A glycine, set where the chain leaves a helix and turns toward a strand, marks the site this nanobody covers on a DNA-binding transcriptional regulator of the MarR family. All structures and outcomes here are computed, not measured, with each effect judged by comparing predicted interfaces.

The target sequence is: MAHADYKYHEDMDKVLHKHGVSKPIYRIMTVLREHQPASIGALAEVALTKRSTVSRIIDRMLEQGLVTTEANPEDNRITEVTLTPAGQQTLRKLTPIVGRQFVRATEGISERDIANLLKTLQKISQNLSKLPIE

The starting nanobody is: QVQLVESGGGLVQAGGSLRLSCAASGSISGGSQRGWYRQAPGKQRELVAAITSSGITYYADSVKGRFTISRDNAKNTVYLQMNSLKPGDTAVYYCNLHIYRRGRNEQYWGQGTQVTVSS

A model of the two together, with the target as the first chain:
């Protein structure tokens, strides 16, 4: 399990690097595609990660010109994030490439078995979140 | 305050080439996008090509493979090499700078330069 996960992520890093995008940035881009314009809080909730982590990723995306931000018109304290044209075009280019990597990695595995694996991993993750580290 | 100065437009035969330049006054720091929009008579302004502060490029589908955007950071200048020009490329080309700051957008425009492609 650890070896397959490491290999999949290593190969994905190589693919994304050819296009100038890190894995964390790619993940946020996919969330933005579905939810933009979105606050950092909303992105953190959907991405199941800390607000501070999303905030740092957004700062890097701003520096790269992949996102733009604006104040929410109903509450100036809320900053909303949207992909730039370069960000949108980059994501459209990457989507089929990443999709092919997933198909290759799951070749010969039924959709039912993949679904059961994800369900099992989700349960393990939930159990780990409940237990204090001794 | 940033000013953009465009050059390189003009009249050219179909199949020909032009190179547009856009020099910016002042320092550009942080996240940004630089590029060109174009507007033909009776049409909406469209983004043609752009390059981000990290070097990521954008091209409209209508110009992919024919136009190349590049930058020279030492001269604070971006270039648009336009090859294999078609009459449909005829438009006023506007240099654009977008500066990305958290919660704030800054946008600057050049005066526009005419590109005319004759058949």

Numbering runs sequentially along each chain and follows no antibody scheme. That glycine is the target's Gly65. The nanobody's CDR2 lies against it, hydrogen bonding to the backbone of Glu63 and Gln64 and reaching the helix that carries Pro85, Ala86 and Gln89. CDR3 follows the target's strand at Thr68 and Thr69 and extends to Ser55 and Asp59. This design is the current lead as we begin.

The first mutant has alanine in place of Gly31, in CDR1, and glutamate in place of Thr57, in CDR2. Gly31 only grazes the target's Leu62 and Glu63, and Thr57 just brushes Gln89. A large loss of affinity is predicted. No reliable binding arrangement emerges, and either substitution could be responsible.

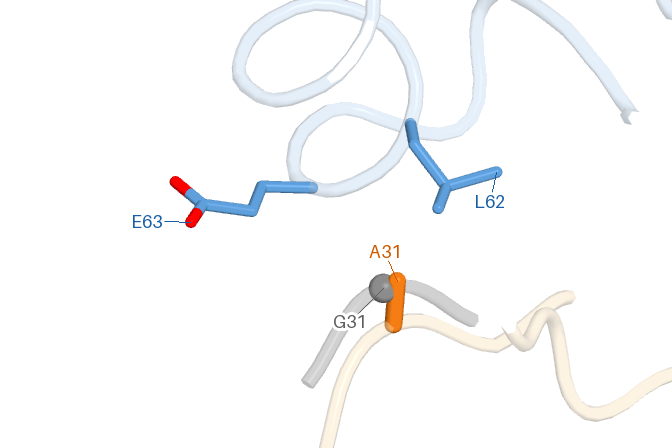
Alanine in place of Gly31 beside Leu62 and Glu63, with the old side chain gray, the new one orange and the target's residues blue, as in all the close-ups. Here and below, any dashes link polar atoms that lie close in one sampled model; some don't hold up in repeat predictions, and the text doesn't count them.

Within CDR2, the next mutant puts glycine in place of Ser54 and methionine in place of Ile56. Ser54 rests against the target's Gln64 and hydrogen bonds to its backbone, while Ile56 leans on Leu66. The pair is expected to enhance affinity. Gly54 bonds to Gln64 backbone to backbone, and Met56 reaches the target's Gly20 as well as Leu66. A closer turn or a longer nonpolar side chain could explain it, but the two cannot be separated. Both enter the current lead.

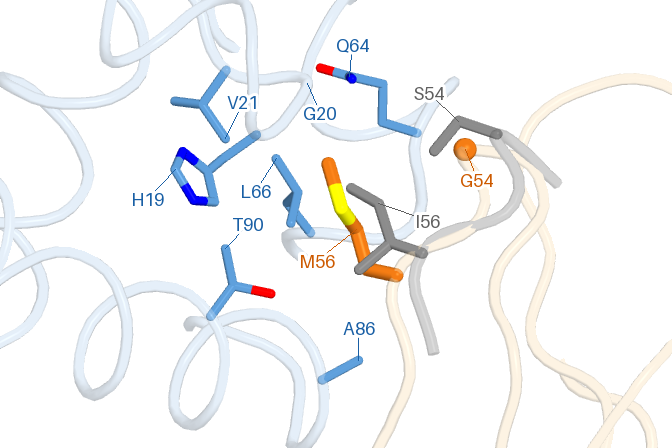
Glycine in place of Ser54 and methionine in place of Ile56, with the target's Gly20, Gln64, Leu66 and their neighbors.

Asparagine in place of Gly31 then tests that lightly touching CDR1 position alone. This is predicted to be severely damaging, and the nanobody finds no convincing placement. Glycine's faint contacts do not account for this; perhaps the loop needs its backbone freedom, or there is no room for a side chain.

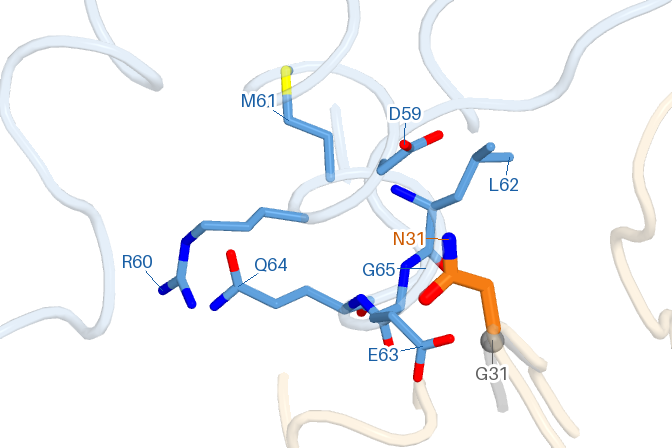
Asparagine in place of Gly31, laid onto the earlier design's pose near the target's Asp59 to Gly65.

Another mutant combines histidine in place of Gly30, a CDR1 residue at the fringe of the target's Glu63, with phenylalanine in place of Tyr58, which lies in CDR2 against Pro85, Ala86 and Gln89. Predicted affinity falls sharply. Both new residues keep the same neighbors, so the contacts leave the loss unexplained. The missing hydroxyl and an altered CDR1 are both candidates.

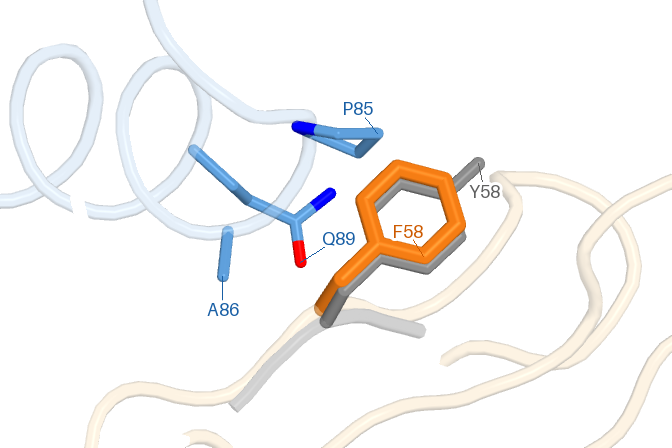
Phenylalanine in place of Tyr58, against the target's Pro85, Ala86 and Gln89.

In CDR3, glycine in place of Arg102 removes a side chain that forms a salt bridge with the target's Asp59 and hydrogen bonds to both the side chain and backbone of Ser55. The substitution is expected to reduce affinity greatly. The complex can no longer be modelled with confidence, which suggests that this long, charged side chain anchors the loop.

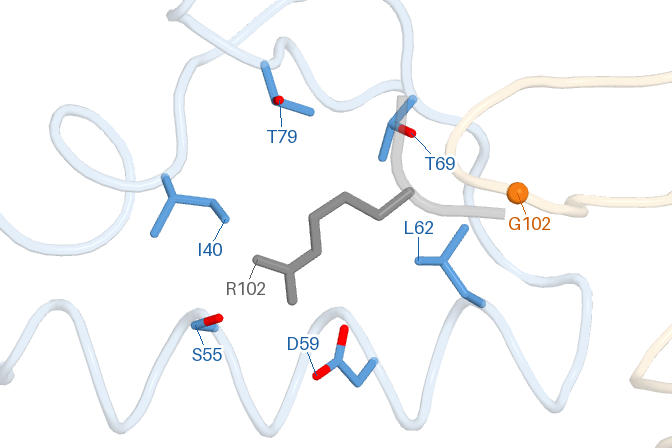
Glycine in place of Arg102, laid onto the earlier design's pose, with the target's Ser55, Asp59, Leu62 and nearby residues.

Methionine in place of Tyr58 changes only the CDR2 residue that covers the target's Pro85, Ala86 and Gln89. The result is a large predicted loss. Methionine still touches all three, so reaching them is evidently not enough. Tyrosine's flat ring, which suits packing against proline, may matter along with its hydroxyl.

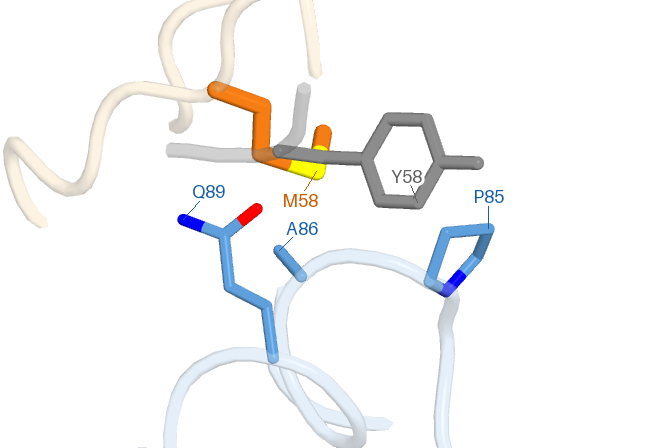
Methionine in place of Tyr58, beside the target's Pro85, Ala86 and Gln89.

Isoleucine in place of Tyr58 comes paired with tryptophan in place of Tyr100. The first tyrosine sits on the Pro85 helix, and the second, in CDR3, lies over the target's Gly65, Thr68 and Thr84. Together they are predicted to be highly damaging, leaving no dependable model of the complex. Losing Tyr58 might suffice, so tryptophan cannot be judged separately.

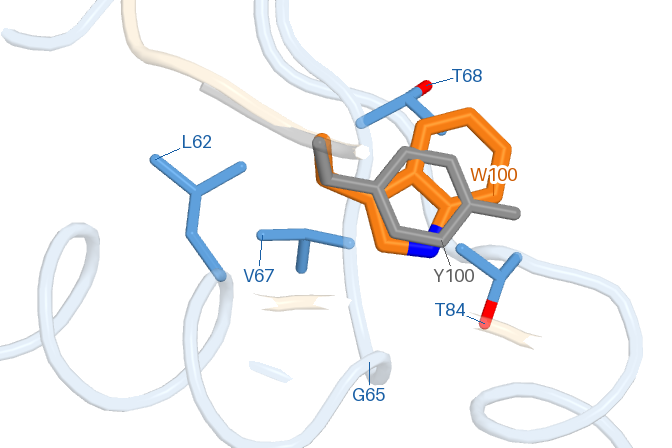
Tryptophan in place of Tyr100, near the target's Gly65, Thr68 and Thr84.

Glycine in place of Arg102 returns, now with threonine in place of Asn105. The arginine holds the target's Ser55 and Asp59, and the asparagine, also in CDR3, hydrogen bonds to Thr68 and the backbone of Thr69. Affinity is expected to drop steeply. The placement is again uncertain, as with removal of the arginine alone, so we learn only that threonine offers no rescue.

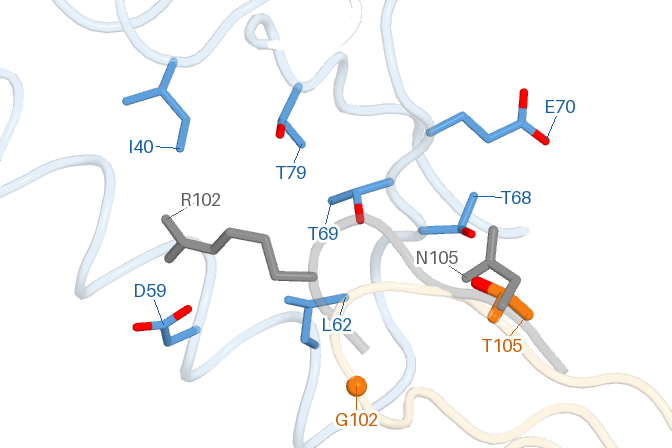
Glycine in place of Arg102 and threonine in place of Asn105, laid onto the earlier design's pose near the target's Asp59, Thr68 and Thr69.

The following mutant has asparagine in place of Gly54, whose backbone bonds to the target's Gln64, and glutamine in place of Arg104, a CDR3 residue that skims Thr69. Here the predicted loss is large. The nanobody shifts, neither new residue holds a consistent contact, and Met56 leaves the target's Gly20. A larger side chain may disturb the CDR2 turn, although the lost charge could contribute.

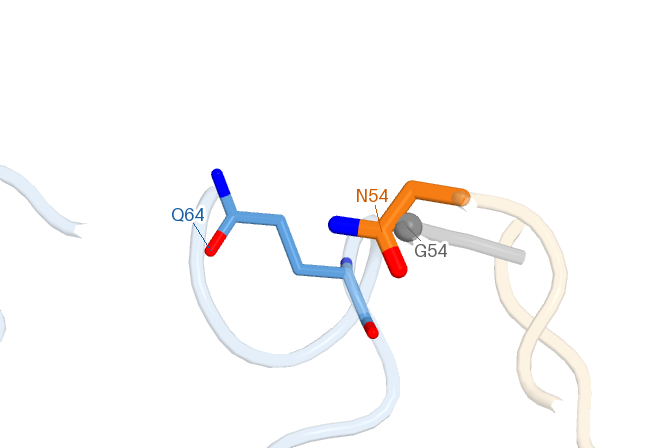
Asparagine in place of Gly54, with the target's Gln64.

Serine in place of Gly31 and leucine in place of Gly54 add side chains where the nanobody passes the target's Leu62 and Glu63 and bonds to Gln64. This mutant is expected to reduce affinity drastically. No trustworthy arrangement is found. That fits a need for little bulk at both positions, without showing which matters here.

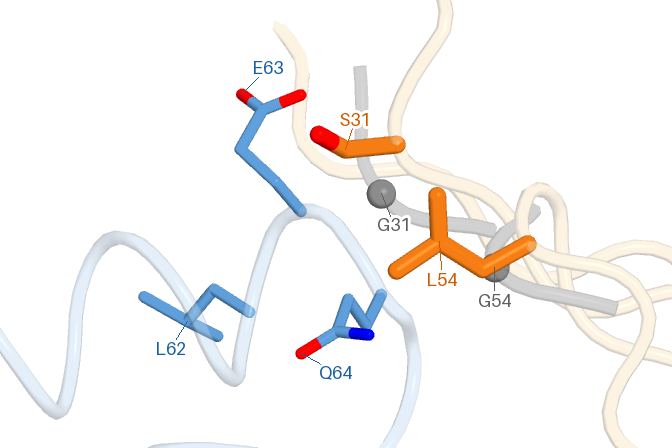
Serine in place of Gly31 and leucine in place of Gly54, laid onto the earlier design's pose beside the target's Leu62, Glu63 and Gln64.

Back in CDR3, isoleucine in place of Tyr100 accompanies tyrosine in place of Gly103. Tyr100 covers the target's Gly65, Thr68 and Thr84, and the backbone of Gly103 hydrogen bonds to Thr69. The combination is predicted to be advantageous. Ile100 rests on Thr68, while Tyr103 only brushes Thr69 and Thr79. The nanobody's Asn105 gives up its bond to Thr68, but Arg102 gains packing against Leu62 and a backbone hydrogen bond to Thr69. The loop seems to settle around its arginine, though neither substitution can claim the credit alone. Both are carried forward.

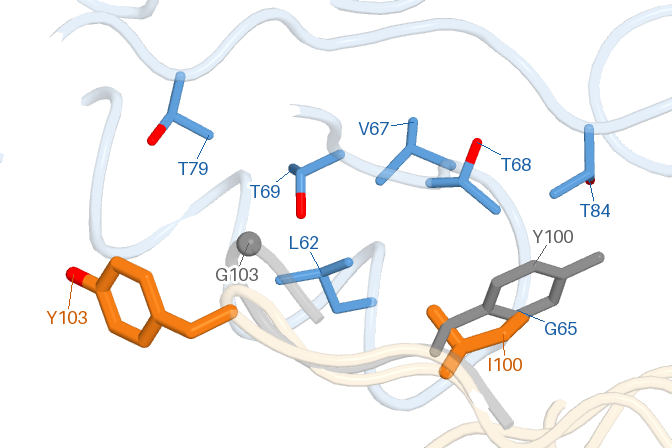
Isoleucine in place of Tyr100 and tyrosine in place of Gly103, with the target's Leu62, Thr68, Thr69, Thr79 and their neighbors.

Phenylalanine in place of Met56 alters a CDR2 side chain that now contacts the target's Gly20, Leu66 and Thr90. This brings a predicted gain. The ring keeps those partners and adds Val21 and Gln64, probably filling this largely nonpolar patch more completely than a slender methionine. The mutant becomes the current lead.

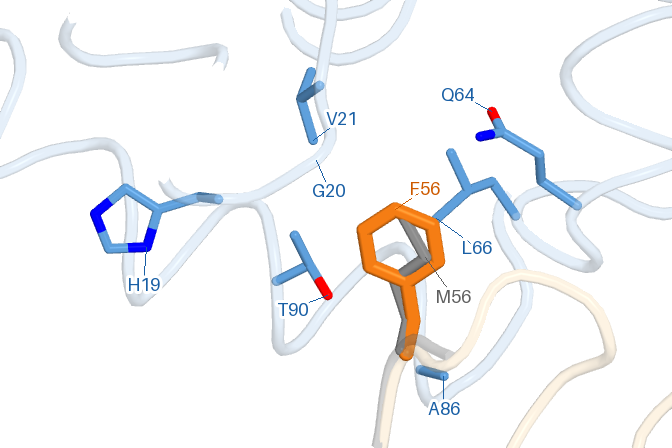
Phenylalanine in place of Met56, among the target's Gly20, Val21, Gln64, Leu66 and Thr90.

Nearby, histidine in place of Thr52 is joined by glutamine in place of Ser53. Thr52 sits on the target's Gly65 and hydrogen bonds to the backbone of Gln64, and Ser53 bonds to the backbone of Glu63. A major loss of affinity is expected. No credible docking remains, plausibly because short hydroxyl side chains can meet this backbone at a range too close for larger ones.

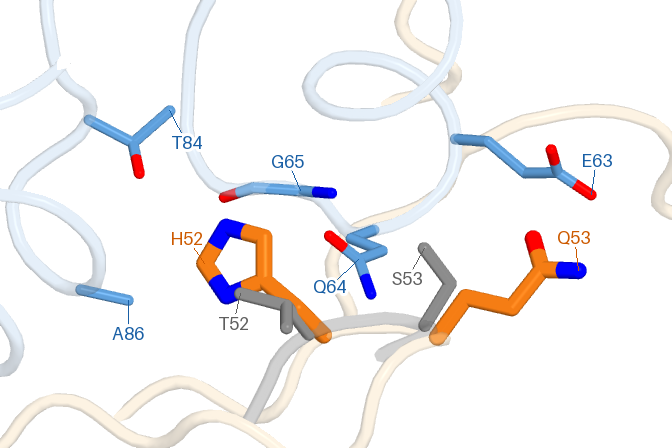
Histidine in place of Thr52 and glutamine in place of Ser53, near the target's Glu63, Gln64 and Gly65.

Tyrosine in place of Ser53, the partner of the target's Glu63 backbone, is tried with methionine in place of Phe56, the ring on the Leu66 patch. The pairing is predicted to be very damaging. Tyr53 merely grazes Glu63 and Gln64, without the hydrogen bond, and Met56 retains only Gly20 and Leu66. Methionine has already fared less well than phenylalanine, and the lost bond probably adds to the cost.

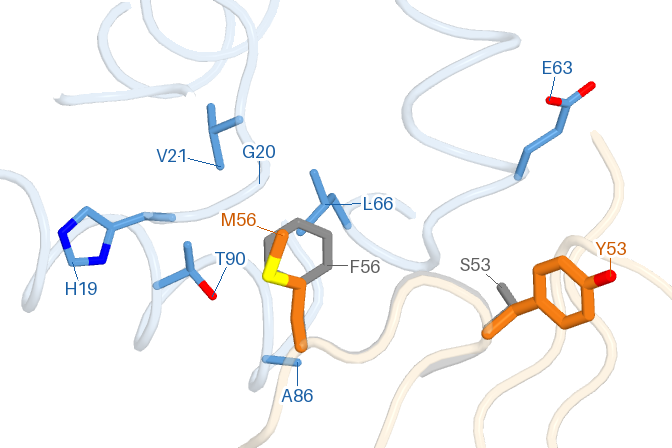
Tyrosine in place of Ser53 and methionine in place of Phe56, with the target's Gly20, Val21, Glu63 and Leu66.

Phenylalanine in place of Ser32 enlarges a CDR1 residue that scarcely meets the target's Gly65. It is predicted to be tolerated, with essentially no change. The ring makes equally slight contact, so it presumably adds nothing to the interface. The current lead keeps serine.

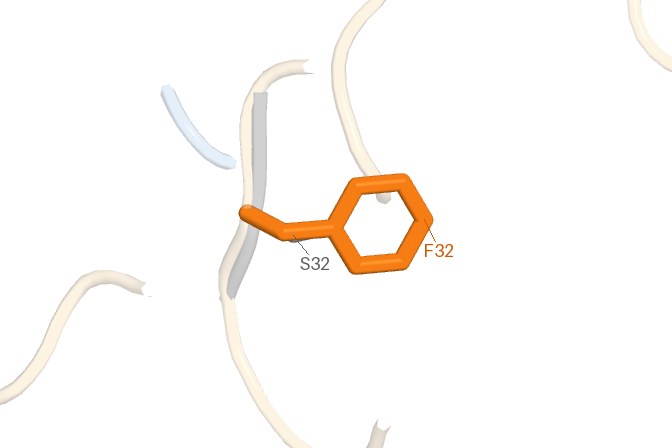
Phenylalanine in place of Ser32, with no target residue close enough to be drawn.

Lysine in place of Arg101 swaps a CDR3 residue that hydrogen bonds to the target's Thr69 through its backbone. Expected affinity stays about the same. Lysine only skims Thr69, yet that costs little, perhaps because neighboring Arg102 also holds the strand. Arginine stays.

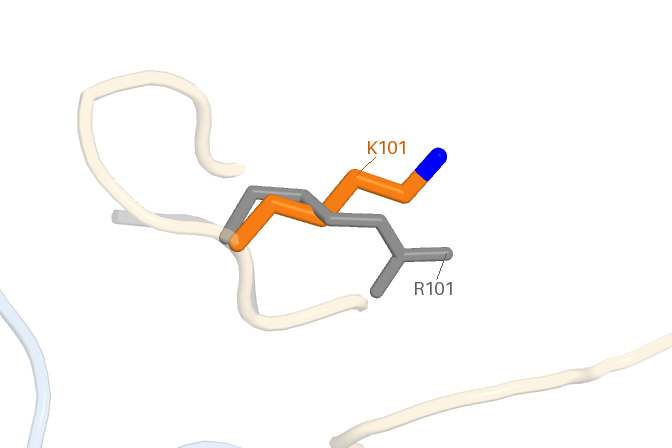
Lysine in place of Arg101, with no target residue near enough to be drawn.

The best design overall carries Gly54, Phe56, Ile100 and Tyr103. Its interface is confidently modelled, and its predicted affinity is far better than that of the starting nanobody.

Its sequence is: QVQLVESGGGLVQAGGSLRLSCAASGSISGGSQRGWYRQAPGKQRELVAAITSGGFTYYADSVKGRFTISRDNAKNTVYLQMNSLKPGDTAVYYCNLHIIRRYRNEQYWGQGTQVTVSS

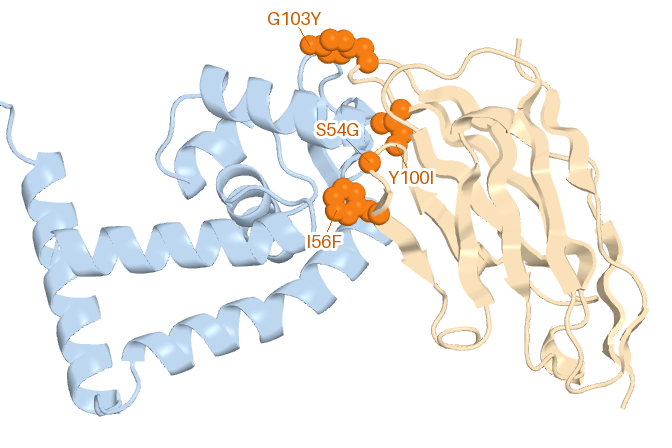
The whole final complex, with the target pale blue, the nanobody pale orange and the side chains that differ from the start as orange spheres.

For this target, the predictions favor a binder that follows exposed backbone closely and secures itself on either side. The target's Glu63 to Gly65 turn suits small residues, here Thr52, Ser53 and Gly54. Its patch around Gly20, Val21 and Leu66 favors an aromatic ring at binder position 56, and its Pro85 helix favors tyrosine at 58. Ser55 and Asp59 call for the reach and charge of the binder's Arg102. Along the target's Thr68 and Thr69, CDR3 supplies mainly hydrogen bonds involving backbone, with Ile100 packing on Leu62 and Thr68 and favored as a pair with Tyr103. Binder positions 32 and 101 accept the substitutions tried without predicted benefit. The predictions argue against adding a side chain at Gly31, putting bulk at positions 52 to 54, replacing Tyr58 or removing Arg102.